Mutation by mutation: a nanobody against a Spiroplasma BspA-family surface protein

The target is a BspA-family leucine-rich repeat surface protein from an unclassified Spiroplasma, and the sequence below may be only one domain of it.

Target: MSKTNVYQKIVLKRVAIPDLSKWNVEKVIDMRSMFAGAEKFNQDLSDWDTSNVKDMNFMFYDAKKFNQDLSVWKVEKVIEYIDFFWNSGVTDIKKMPKFNN

The site lies mostly in loops. Phe58, Tyr61, Trp86 and Ile82 give it a greasy, aromatic character, Glu80 and Asp83 add negative charge, and Phe85, Val90, Thr91, Ile93 and Met96 form a largely hydrophobic patch. The binder is a nanobody, numbered sequentially along the chain shown rather than by an antibody scheme.

Starting binder: QVQLQESGGGLVQAGGSLRLSCAASERTLNNYAIGWFRQAPGREREFLAQITWLYGFTYYAESVKDRTTISRDNAKNTVYLEMNNLNADDTGIYFCAARDTSRISSPDDFDYWGQGTQVTVSS

A model of the two together, with the target as the first chain:
Amino acid sequence: MSKTNVYQKIVLKRVAIPDLSKWNVEKVIDMRSMFAGAEKFNQDLSDWDTSNVKDMNFMFYDAKKFNQDLSVWKVEKVIEYIDFFWNSGVTDIKKMPKFNN
Amino acid sequence: QVQLQESGGGLVQAGGSLRLSCAASERTLNNYAIGWFRQAPGREREFLAQITWLYGFTYYAESVKDRTTISRDNAKNTVYLEMNNLNADDTGIYFCAARDTSRISSPDDFDYWGQGTQVTVSS
Repeated sequence: MSKTNVYQKIVLKRVAIPDLSKWNVEKVIDMRSMFAGAEKFNQDLSDWDTSNVKDMNFMFYDAKKFNQDLSVWKVEKVIEYIDFFWNSGVTDIKKMPKFNN
Repeated sequence: QVQLQESGGGLVQAGGSLRLSCAASERTLNNYAIGWFRQAPGREREFLAQITWLYGFTYYAESVKDRTTISRDNAKNTVYLEMNNLNADDTGIYFCAARDTSRISSPDDFDYWGQGTQVTVSS
């Protein structure tokens, strides 16, 4: 990943990573690459309202320590999720959001 | 399902460069990533680089990232590997491989493999 994503911008602007579980994401449509390359990130985001998201491509791509259960996410509108958990800390497919194929 | 054919191997002088091609038989690669690996005599197969087809996201092994470029040509269904500043340790069989991007995997977890092409670096 050569481009700066949302997580990298937060790290650049802050000494400590805030508690992202409390963020209101209900109106977000595009989460592409949001945590790509986030090597130390492992916060519980299961309470996020993802019901309006359409794009989750590469969201946790190479997020090596990320290991949270996201199976409860509402992903009915997601049309793209290429390499969502590739090389992340998640190895159990049961933690994957239940994407439509 | 996905058939892969490498080309561009052969004898290369130390300090030179390699440029390998991986042609894919399938026309619908959107859900695939293509990777390059190599295997030196007596050693385990080593991941070098990968590229996701639809959006061209690249990933490089740390050991080679400073001198390696992976790219794709959508019109030719072909992925290329360039590696510069070669030395004797780069001698081996180079493989391209493909994997499905909808499943959880890692750099060593590819589904479809080419036959390989020999690269020999003379000192």

It used two loops. In CDR2, the binder's Gln50, Thr52, Leu54, Tyr55, Phe57 and Tyr59 covered the stretch from Phe58 to Trp86. In CDR3, Arg99, Thr101, Ile104, Ser105 and Pro107 ran from Asp83 to Met96. All structures and effects here were computed from models and interface scores; nothing was measured at the bench. Each design was compared with the current lead, which at first was the starting binder.

1. p.Ser102Gly. Ser102 sits in CDR3 and made only marginal contact with the target's Tyr81 and Met96. Variant p.Ser102Gly on the binder: predicted affinity fell far below the current lead, so the starting binder stayed in place. The model no longer gave a reliable placement. So little contact was at stake that contacts alone don't explain the drop; glycine's extra flexibility may have loosened the loop.

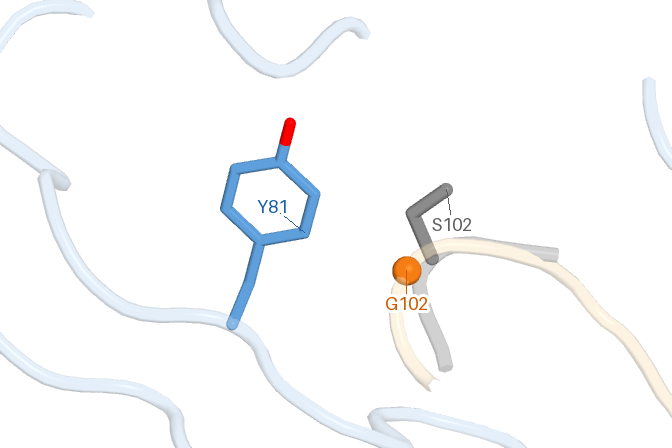
Close-up of p.Ser102Gly near the target's Tyr81, with the old side chain in gray, the new one in orange and target residues in blue. The close-ups each come from a single predicted structure, whose polar contacts are dashed; the discussion ignores those that don't recur across predictions.

2. p.Thr52Val/p.Tyr59Ser/p.Pro107Trp. In CDR2, Thr52 rested on Phe58 and Tyr59 lay against Tyr61, Asp62 and Trp86; in CDR3, Pro107 touched Trp86 and Asn87. What this trio was predicted to do to binding was weaken it severely, and the lead did not change. No dependable pose remained. Serine for Tyr59 removes a large aromatic surface, a plausible contributor, but the three effects can't be separated.

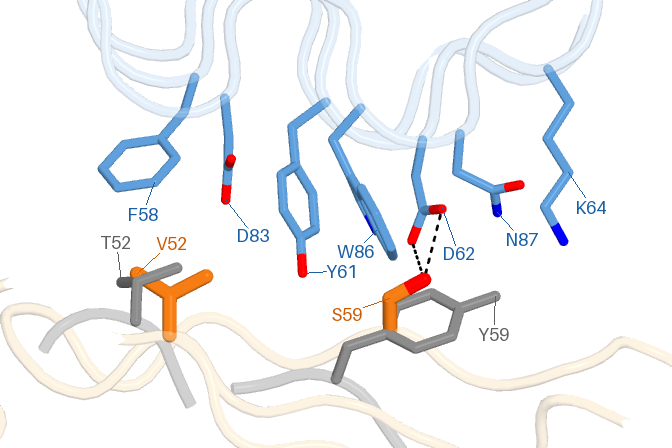
Close-up of p.Tyr59Ser and p.Thr52Val, with target residues including Phe58, Tyr61, Asp62 and Trp86.

3. p.Phe57Trp/p.Arg99Gly/p.Ser105Phe. Phe57 in CDR2 contacted Phe58. In CDR3, Arg99 formed a salt bridge with Asp83 and lay against Trp86, while Ser105 shared a backbone-to-backbone hydrogen bond with Asn87. Bottom line on the combination: much poorer predicted binding, with the starting binder still leading. The interface could not be placed with confidence. Glycine cannot make arginine's salt bridge, which may have mattered, though the blame can't be divided.

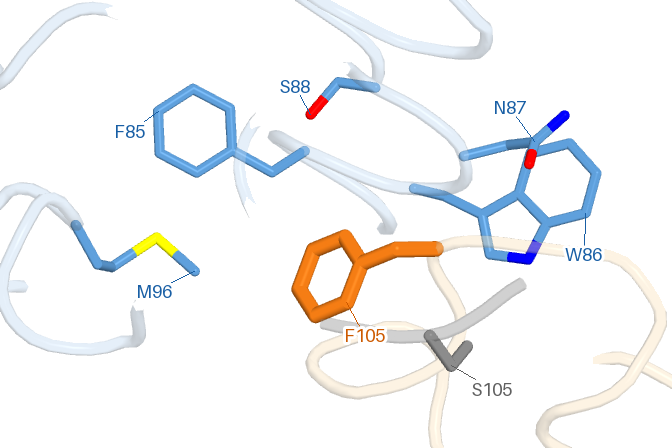
Close-up of p.Ser105Phe, laid onto the earlier design's pose, near the target's Phe85, Trp86, Asn87 and Met96.

4. p.Thr101Arg. Thr101, in CDR3, touched Ile82 and Asp83 and also paired with Asp83 backbone to backbone. Against the target, the p.Thr101Arg variant was predicted to perform far worse than the current lead, which was kept. The modelled pose became unreliable. Arginine's charge could in principle suit Asp83, so its much greater bulk in a close-contact position is the likelier problem.

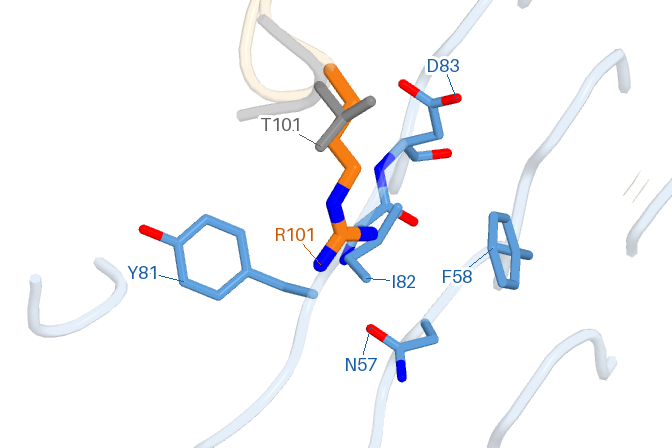
Close-up of p.Thr101Arg, laid onto the earlier design's pose, near the target's Ile82 and Asp83.

5. p.Leu54Lys. Leu54, in CDR2, lay against Ile82, with the acidic Glu80 nearby. In this model, p.Leu54Lys appeared to leave the binder better at binding the target, and this design became the current lead. Lys54 kept the contact with Ile82 and added a salt bridge to Glu80. The likely reason is simple charge pairing, gained without giving up the greasy contact.

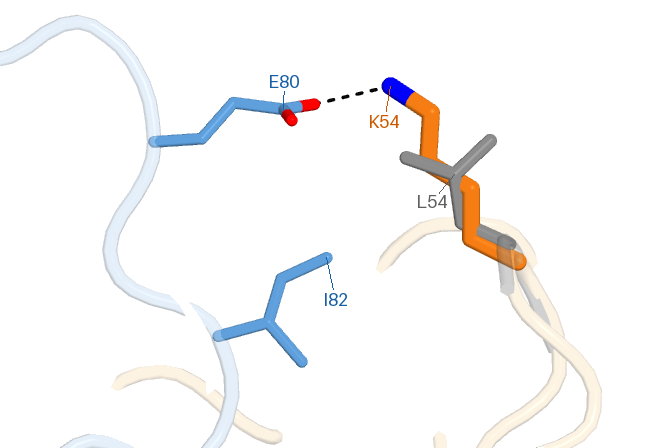
Close-up of p.Leu54Lys with the target's Glu80 and Ile82.

6. p.Phe57Leu. In the lead carrying Lys54, Phe57 touched both Phe58 and Tyr61. Here's the takeaway for p.Phe57Leu: binding was predicted to improve, and the mutation was carried forward. Leu57 met the same two aromatic residues, so the contact list doesn't explain the gain. Perhaps the smaller, still hydrophobic side chain simply fits more easily there.

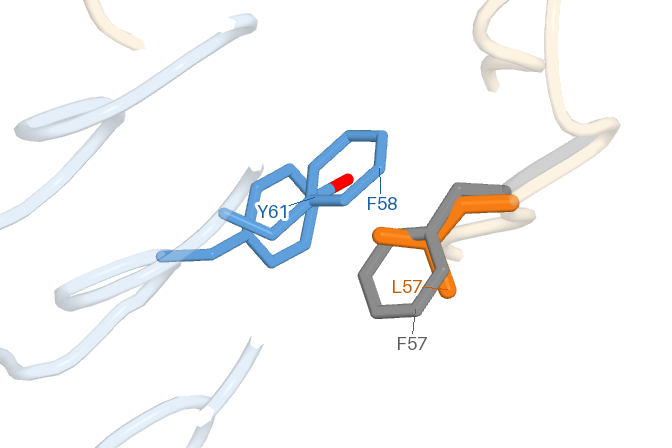
Close-up of p.Phe57Leu with the target's Phe58 and Tyr61.

7. p.Pro107Arg. Pro107, near the end of CDR3, contacted Trp86 and Asn87. Variant p.Pro107Arg on the binder: predicted affinity about matched the current lead, so Pro107 stayed. Arg107 held on to Trp86 but lost Asn87. Its long side chain can still cover an aromatic ring, which may have offset the lost contact.

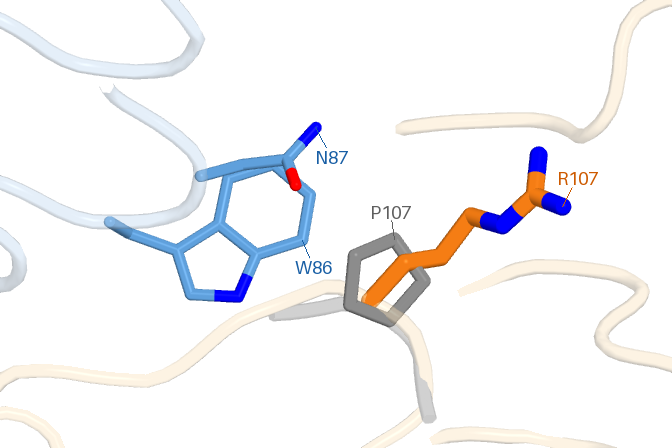
Close-up of p.Pro107Arg with the target's Trp86 and Asn87.

8. p.Thr52Asn. Thr52 rested on Phe58. What p.Thr52Asn was predicted to do to binding was leave it about as it was, and the lead kept Thr52. Asn52 still touched Phe58, while the binder's Lys54 lost its contact with Ile82. Both residues are small and polar, which probably explains why so little changed.

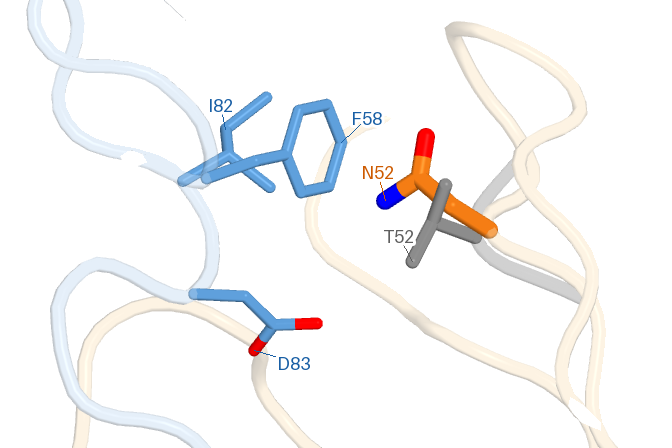
Close-up of p.Thr52Asn with the target's Phe58, Ile82 and Asp83.

9. p.Leu57Met/p.Tyr59Asn/p.Ile104Asn. Leu57 covered Phe58 and Tyr61; Tyr59 lay against Tyr61, Asp62 and Trp86; and Ile104, in CDR3, sat among Phe85, Val90, Thr91, Ile93 and Met96. Bottom line on the combination: far poorer predicted binding, and the lead was unchanged. The model lost its confident placement. Putting polar asparagine into Ile104's mostly hydrophobic surroundings is a likely cost, as is losing Tyr59's ring, but neither was isolated.

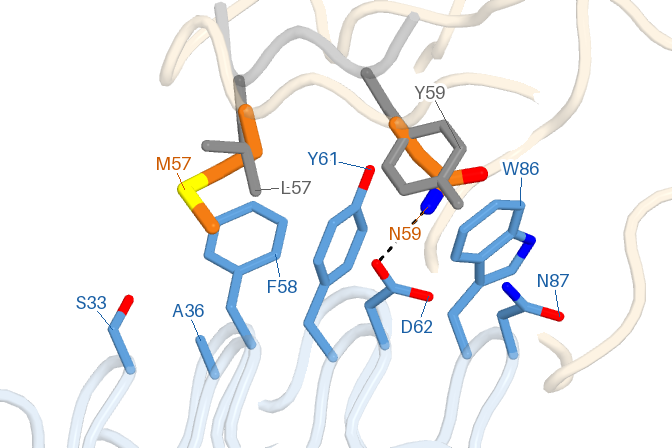
Close-up of p.Tyr59Asn and p.Leu57Met, with target residues including Phe58, Tyr61, Asp62 and Trp86.

10. p.Ile34Met/p.Ser102Arg/p.Pro107Arg. Ile34, in CDR1, had no steady target contact, Ser102 made only slight contact with Tyr81 and Met96, and Pro107 touched Trp86 and Asn87. Against the target, this variant was predicted to perform better than the current lead, and it took over that role with all three mutations. Arg102 now covered Tyr81, Arg107 kept Trp86, and the backbone of Ser106 gained a hydrogen bond to Trp86, while Tyr59 let go of Tyr61 and Asp62. Since p.Pro107Arg alone had been roughly neutral, the extra reach of Arg102 is a reasonable suspect, but its share was not isolated from that of Met34.

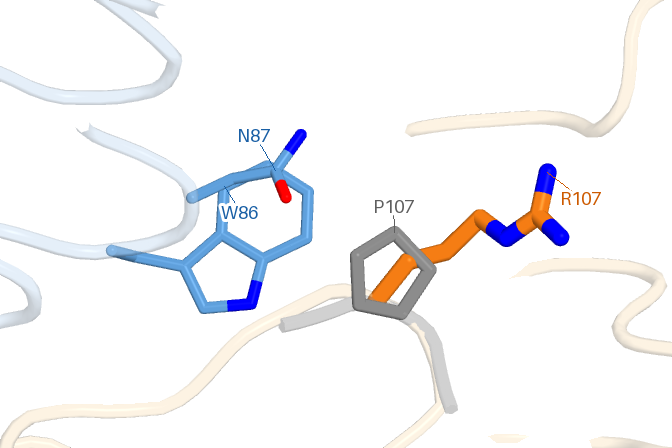
Close-up of p.Pro107Arg in the triple mutant, with the target's Trp86 and Asn87.

11. p.Ile104Trp. Ile104 still filled the patch formed by Phe85, Val90, Thr91, Ile93 and Met96. In this model, p.Ile104Trp appeared to leave the binder much worse at binding the target, so Ile104 stayed. Trp104 kept most of the patch, and its side chain hydrogen-bonded to the backbone of Val90. Tyr59 also gained a hydrogen bond to Asn87, but Ser105 lost its backbone pairing with Asn87, and Lys54 and Tyr55 lost packing against Glu80. The bulky ring probably shifted the neighboring contacts.

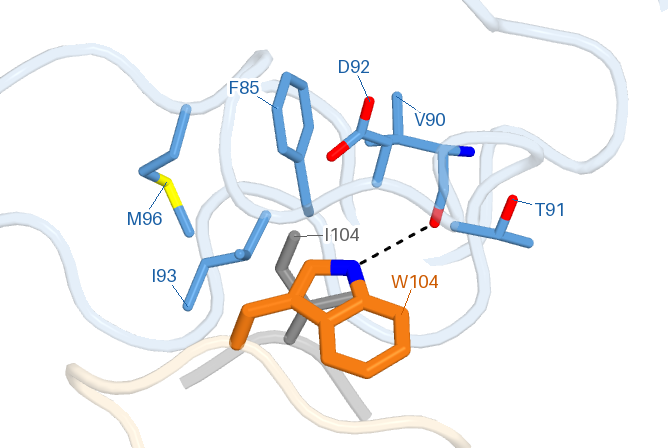
Close-up of p.Ile104Trp with the target's Phe85, Val90, Thr91, Ile93 and Met96.

12. p.Tyr55Asn/p.Arg102Ser/p.Ser105Asp. Tyr55, in CDR2, contacted Phe58, Glu80 and Ile82 and hydrogen-bonded to Glu80; Arg102 covered Tyr81; Ser105 held its backbone pairing with Asn87. Here's the takeaway for the combination: predicted binding deteriorated sharply, and the lead stood. No trustworthy pose was left. Asparagine lacks tyrosine's aromatic surface, one likely loss among three changes that can't be told apart.

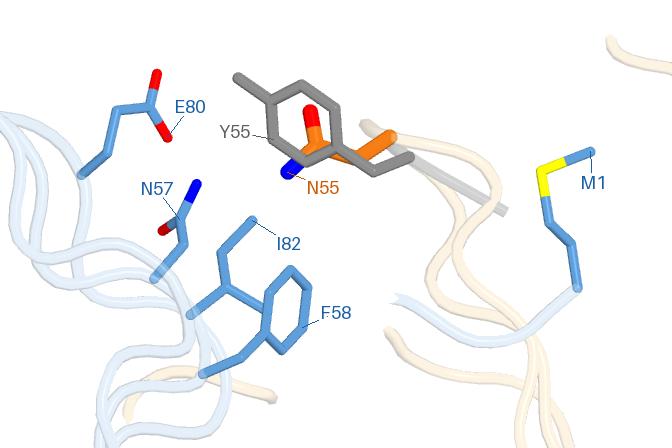
Close-up of p.Tyr55Asn with target residues including Phe58, Glu80 and Ile82.

13. p.Ser106Asn. Ser106, in CDR3, made a hydrogen bond to Trp86 through its backbone. Variant p.Ser106Asn on the binder: predicted affinity was about level with the current lead, which kept Ser106. Asn106 preserved that bond and added contact with Asn87. Because the backbone does the main work, the side chain probably matters less here.

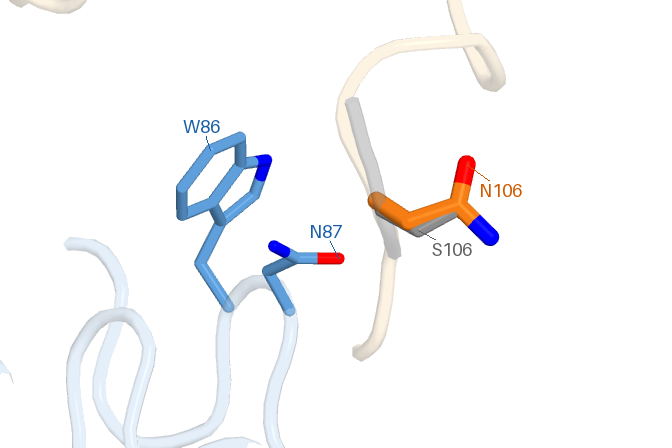
Close-up of p.Ser106Asn with the target's Trp86 and Asn87.

14. p.Tyr55Glu/p.Arg99Asn/p.Ser105Tyr. Tyr55 touched Phe58, Glu80 and Ile82 and hydrogen-bonded to Glu80; Arg99 paired with Asp83 and lay against Trp86; Ser105 bonded to Asn87 through its backbone. What this trio was predicted to do to binding was weaken it greatly, leaving the lead as it was. The pose was no longer reliable. Glutamate facing Glu80 invites charge repulsion, and asparagine can't replace arginine's charge, but the separate costs are unknown.

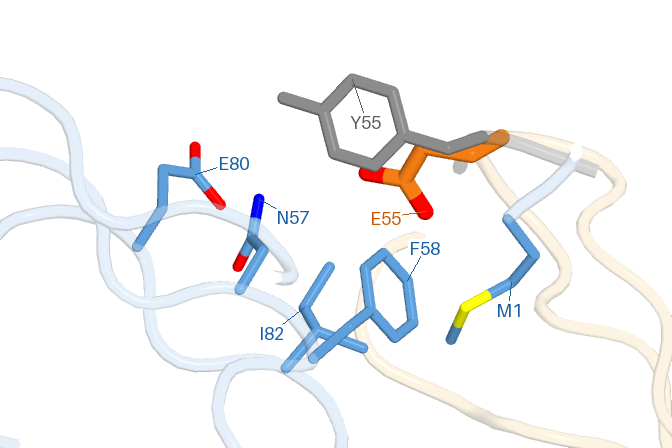
Close-up of p.Tyr55Glu with target residues including Phe58, Glu80 and Ile82.

15. p.Arg99Ile. Here Arg99, with its salt bridge to Asp83 and its contact with Trp86, was changed alone. Bottom line on p.Arg99Ile: much poorer predicted binding, so Arg99 remained. The model found no confident placement. Isoleucine is hydrophobic but uncharged, so losing the partner for Asp83 is the likeliest reason.

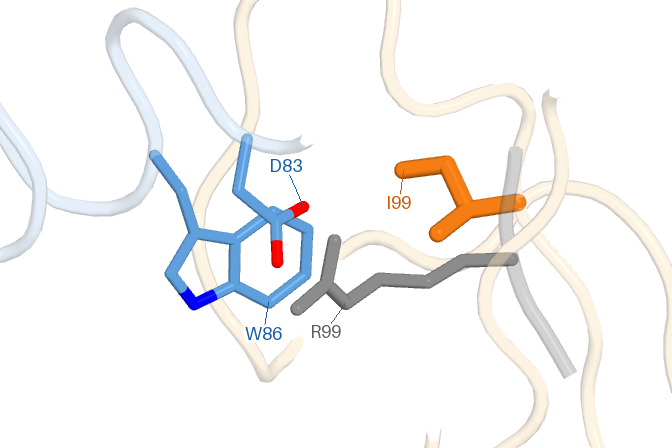
Close-up of p.Arg99Ile with the target's Asp83 and Trp86.

16. p.Ile104Phe. Ile104 occupied the same patch from Phe85 to Met96. Against the target, the p.Ile104Phe variant was predicted to perform worse than the current lead, and Ile104 was kept. Phe104 retained every contact and added Asp92, while Tyr59 gained contacts with Asp62 and Asn87. Yet Ser105 lost its backbone bond to Asn87, and Lys54 and Tyr55 lost packing against Glu80. As with tryptophan, a larger ring may have disturbed its neighbors.

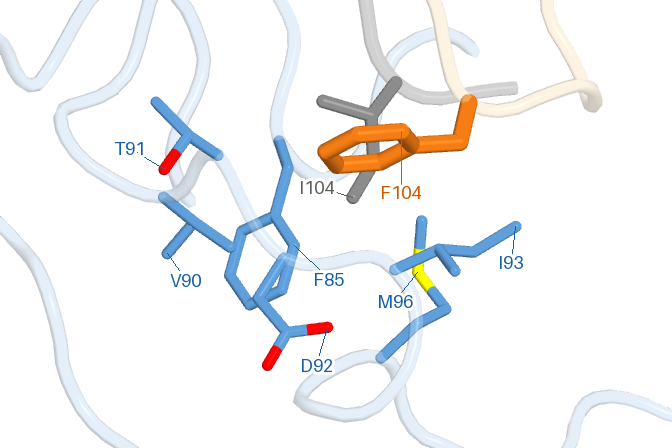
Close-up of p.Ile104Phe with the target's Phe85, Val90, Thr91, Asp92, Ile93 and Met96.

17. p.Met34Val/p.Thr101Pro/p.Arg102His. Met34 had no steady target contact, Thr101 touched Ile82 and Asp83 and held its backbone pairing with Asp83, and Arg102 covered Tyr81. In this model, the combination appeared to leave the binder worse at binding the target, so the lead was retained. Pro101 kept the backbone pairing and Ile82, and His102 reached both Tyr81 and Ile82. Elsewhere, Thr52 and Tyr55 gained contacts with Asp83 and Asn57, but Lys54 lost packing on Glu80 and Ile82, and Tyr55 lost its hydrogen bond to Glu80. That weakened grip around Glu80 may explain the result, though no single mutation can be blamed.

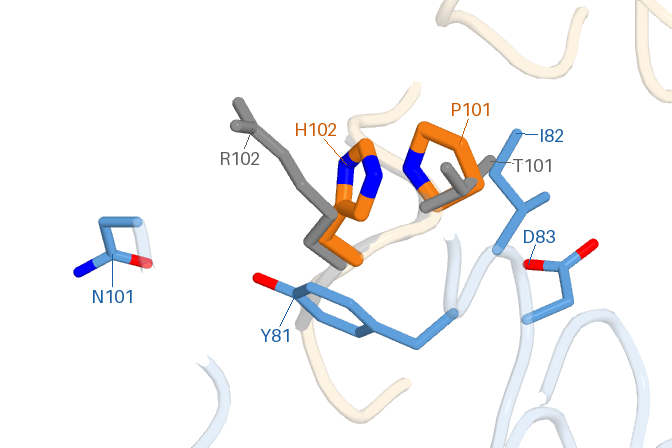
Close-up of p.Thr101Pro and p.Arg102His with the target's Tyr81, Ile82 and Asp83.

18. p.Asn30Ser. Asn30, in CDR1, only grazed Ile82. Here's the takeaway for p.Asn30Ser: predicted binding held about steady, and Asn30 was kept. Ser30 made the same faint contact. One small polar residue replaced another at the edge of the interface, so little change is unsurprising.

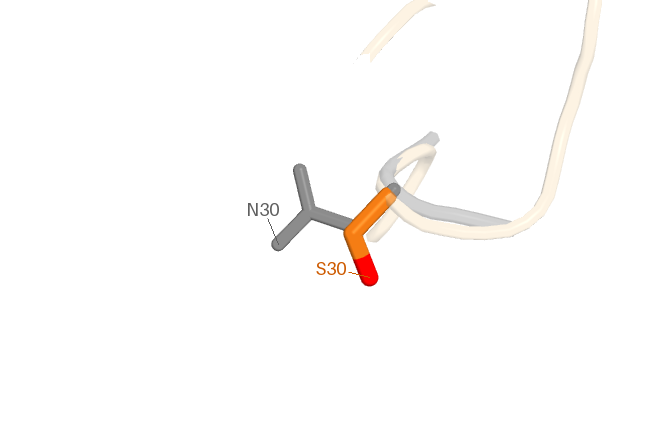
Close-up of p.Asn30Ser, where no target residue is close enough to be drawn.

The overall best was therefore the design from paragraph 10, carrying p.Ile34Met/p.Leu54Lys/p.Phe57Leu/p.Ser102Arg/p.Pro107Arg and predicted to bind far better than the starting binder.

Final binder: QVQLQESGGGLVQAGGSLRLSCAASERTLNNYAMGWFRQAPGREREFLAQITWKYGLTYYAESVKDRTTISRDNAKNTVYLEMNNLNADDTGIYFCAARDTRRISSRDDFDYWGQGTQVTVSS

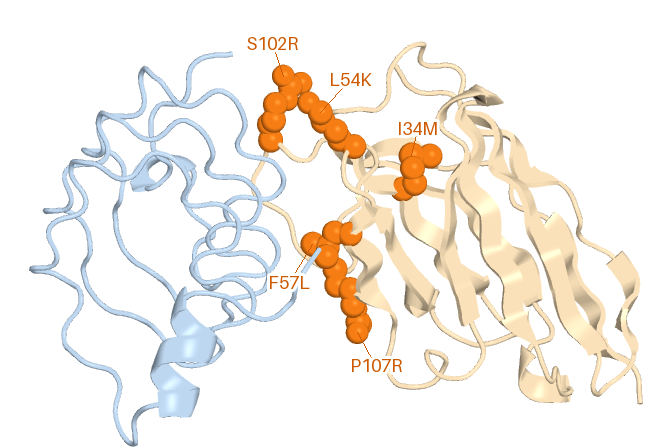
The whole final complex, with the target in pale blue, the binder in pale orange and the side chains that differ from the start as orange spheres.

So what does this target want from a binder? The predictions favor positive charge opposite its acids: Lys54 for Glu80, and Arg99 for Asp83, where the single change to isoleucine was very costly. Position 104 favors isoleucine, a compact hydrophobic side chain; phenylalanine and tryptophan both did worse alone, and asparagine failed in company. Position 57 favors leucine over phenylalanine beside Phe58 and Tyr61.

Tyr55 and Tyr59 look worth keeping for their aromatic contacts, but their replacements were only tried alongside other changes. The same caution applies to Ser105, whose backbone bond to Asn87 is the feature to protect. Thr101 should not become arginine; proline there is unresolved. At position 102, glycine looked harmful, and arginine came with a gain it may have helped produce.

Positions 30, 52, 106 and 107 tolerated the single swaps tried, so they offer some freedom. Overall, the predictions advise against removing charge opposite Asp83, crowding the patch around Ile93, or trading several contact residues at once.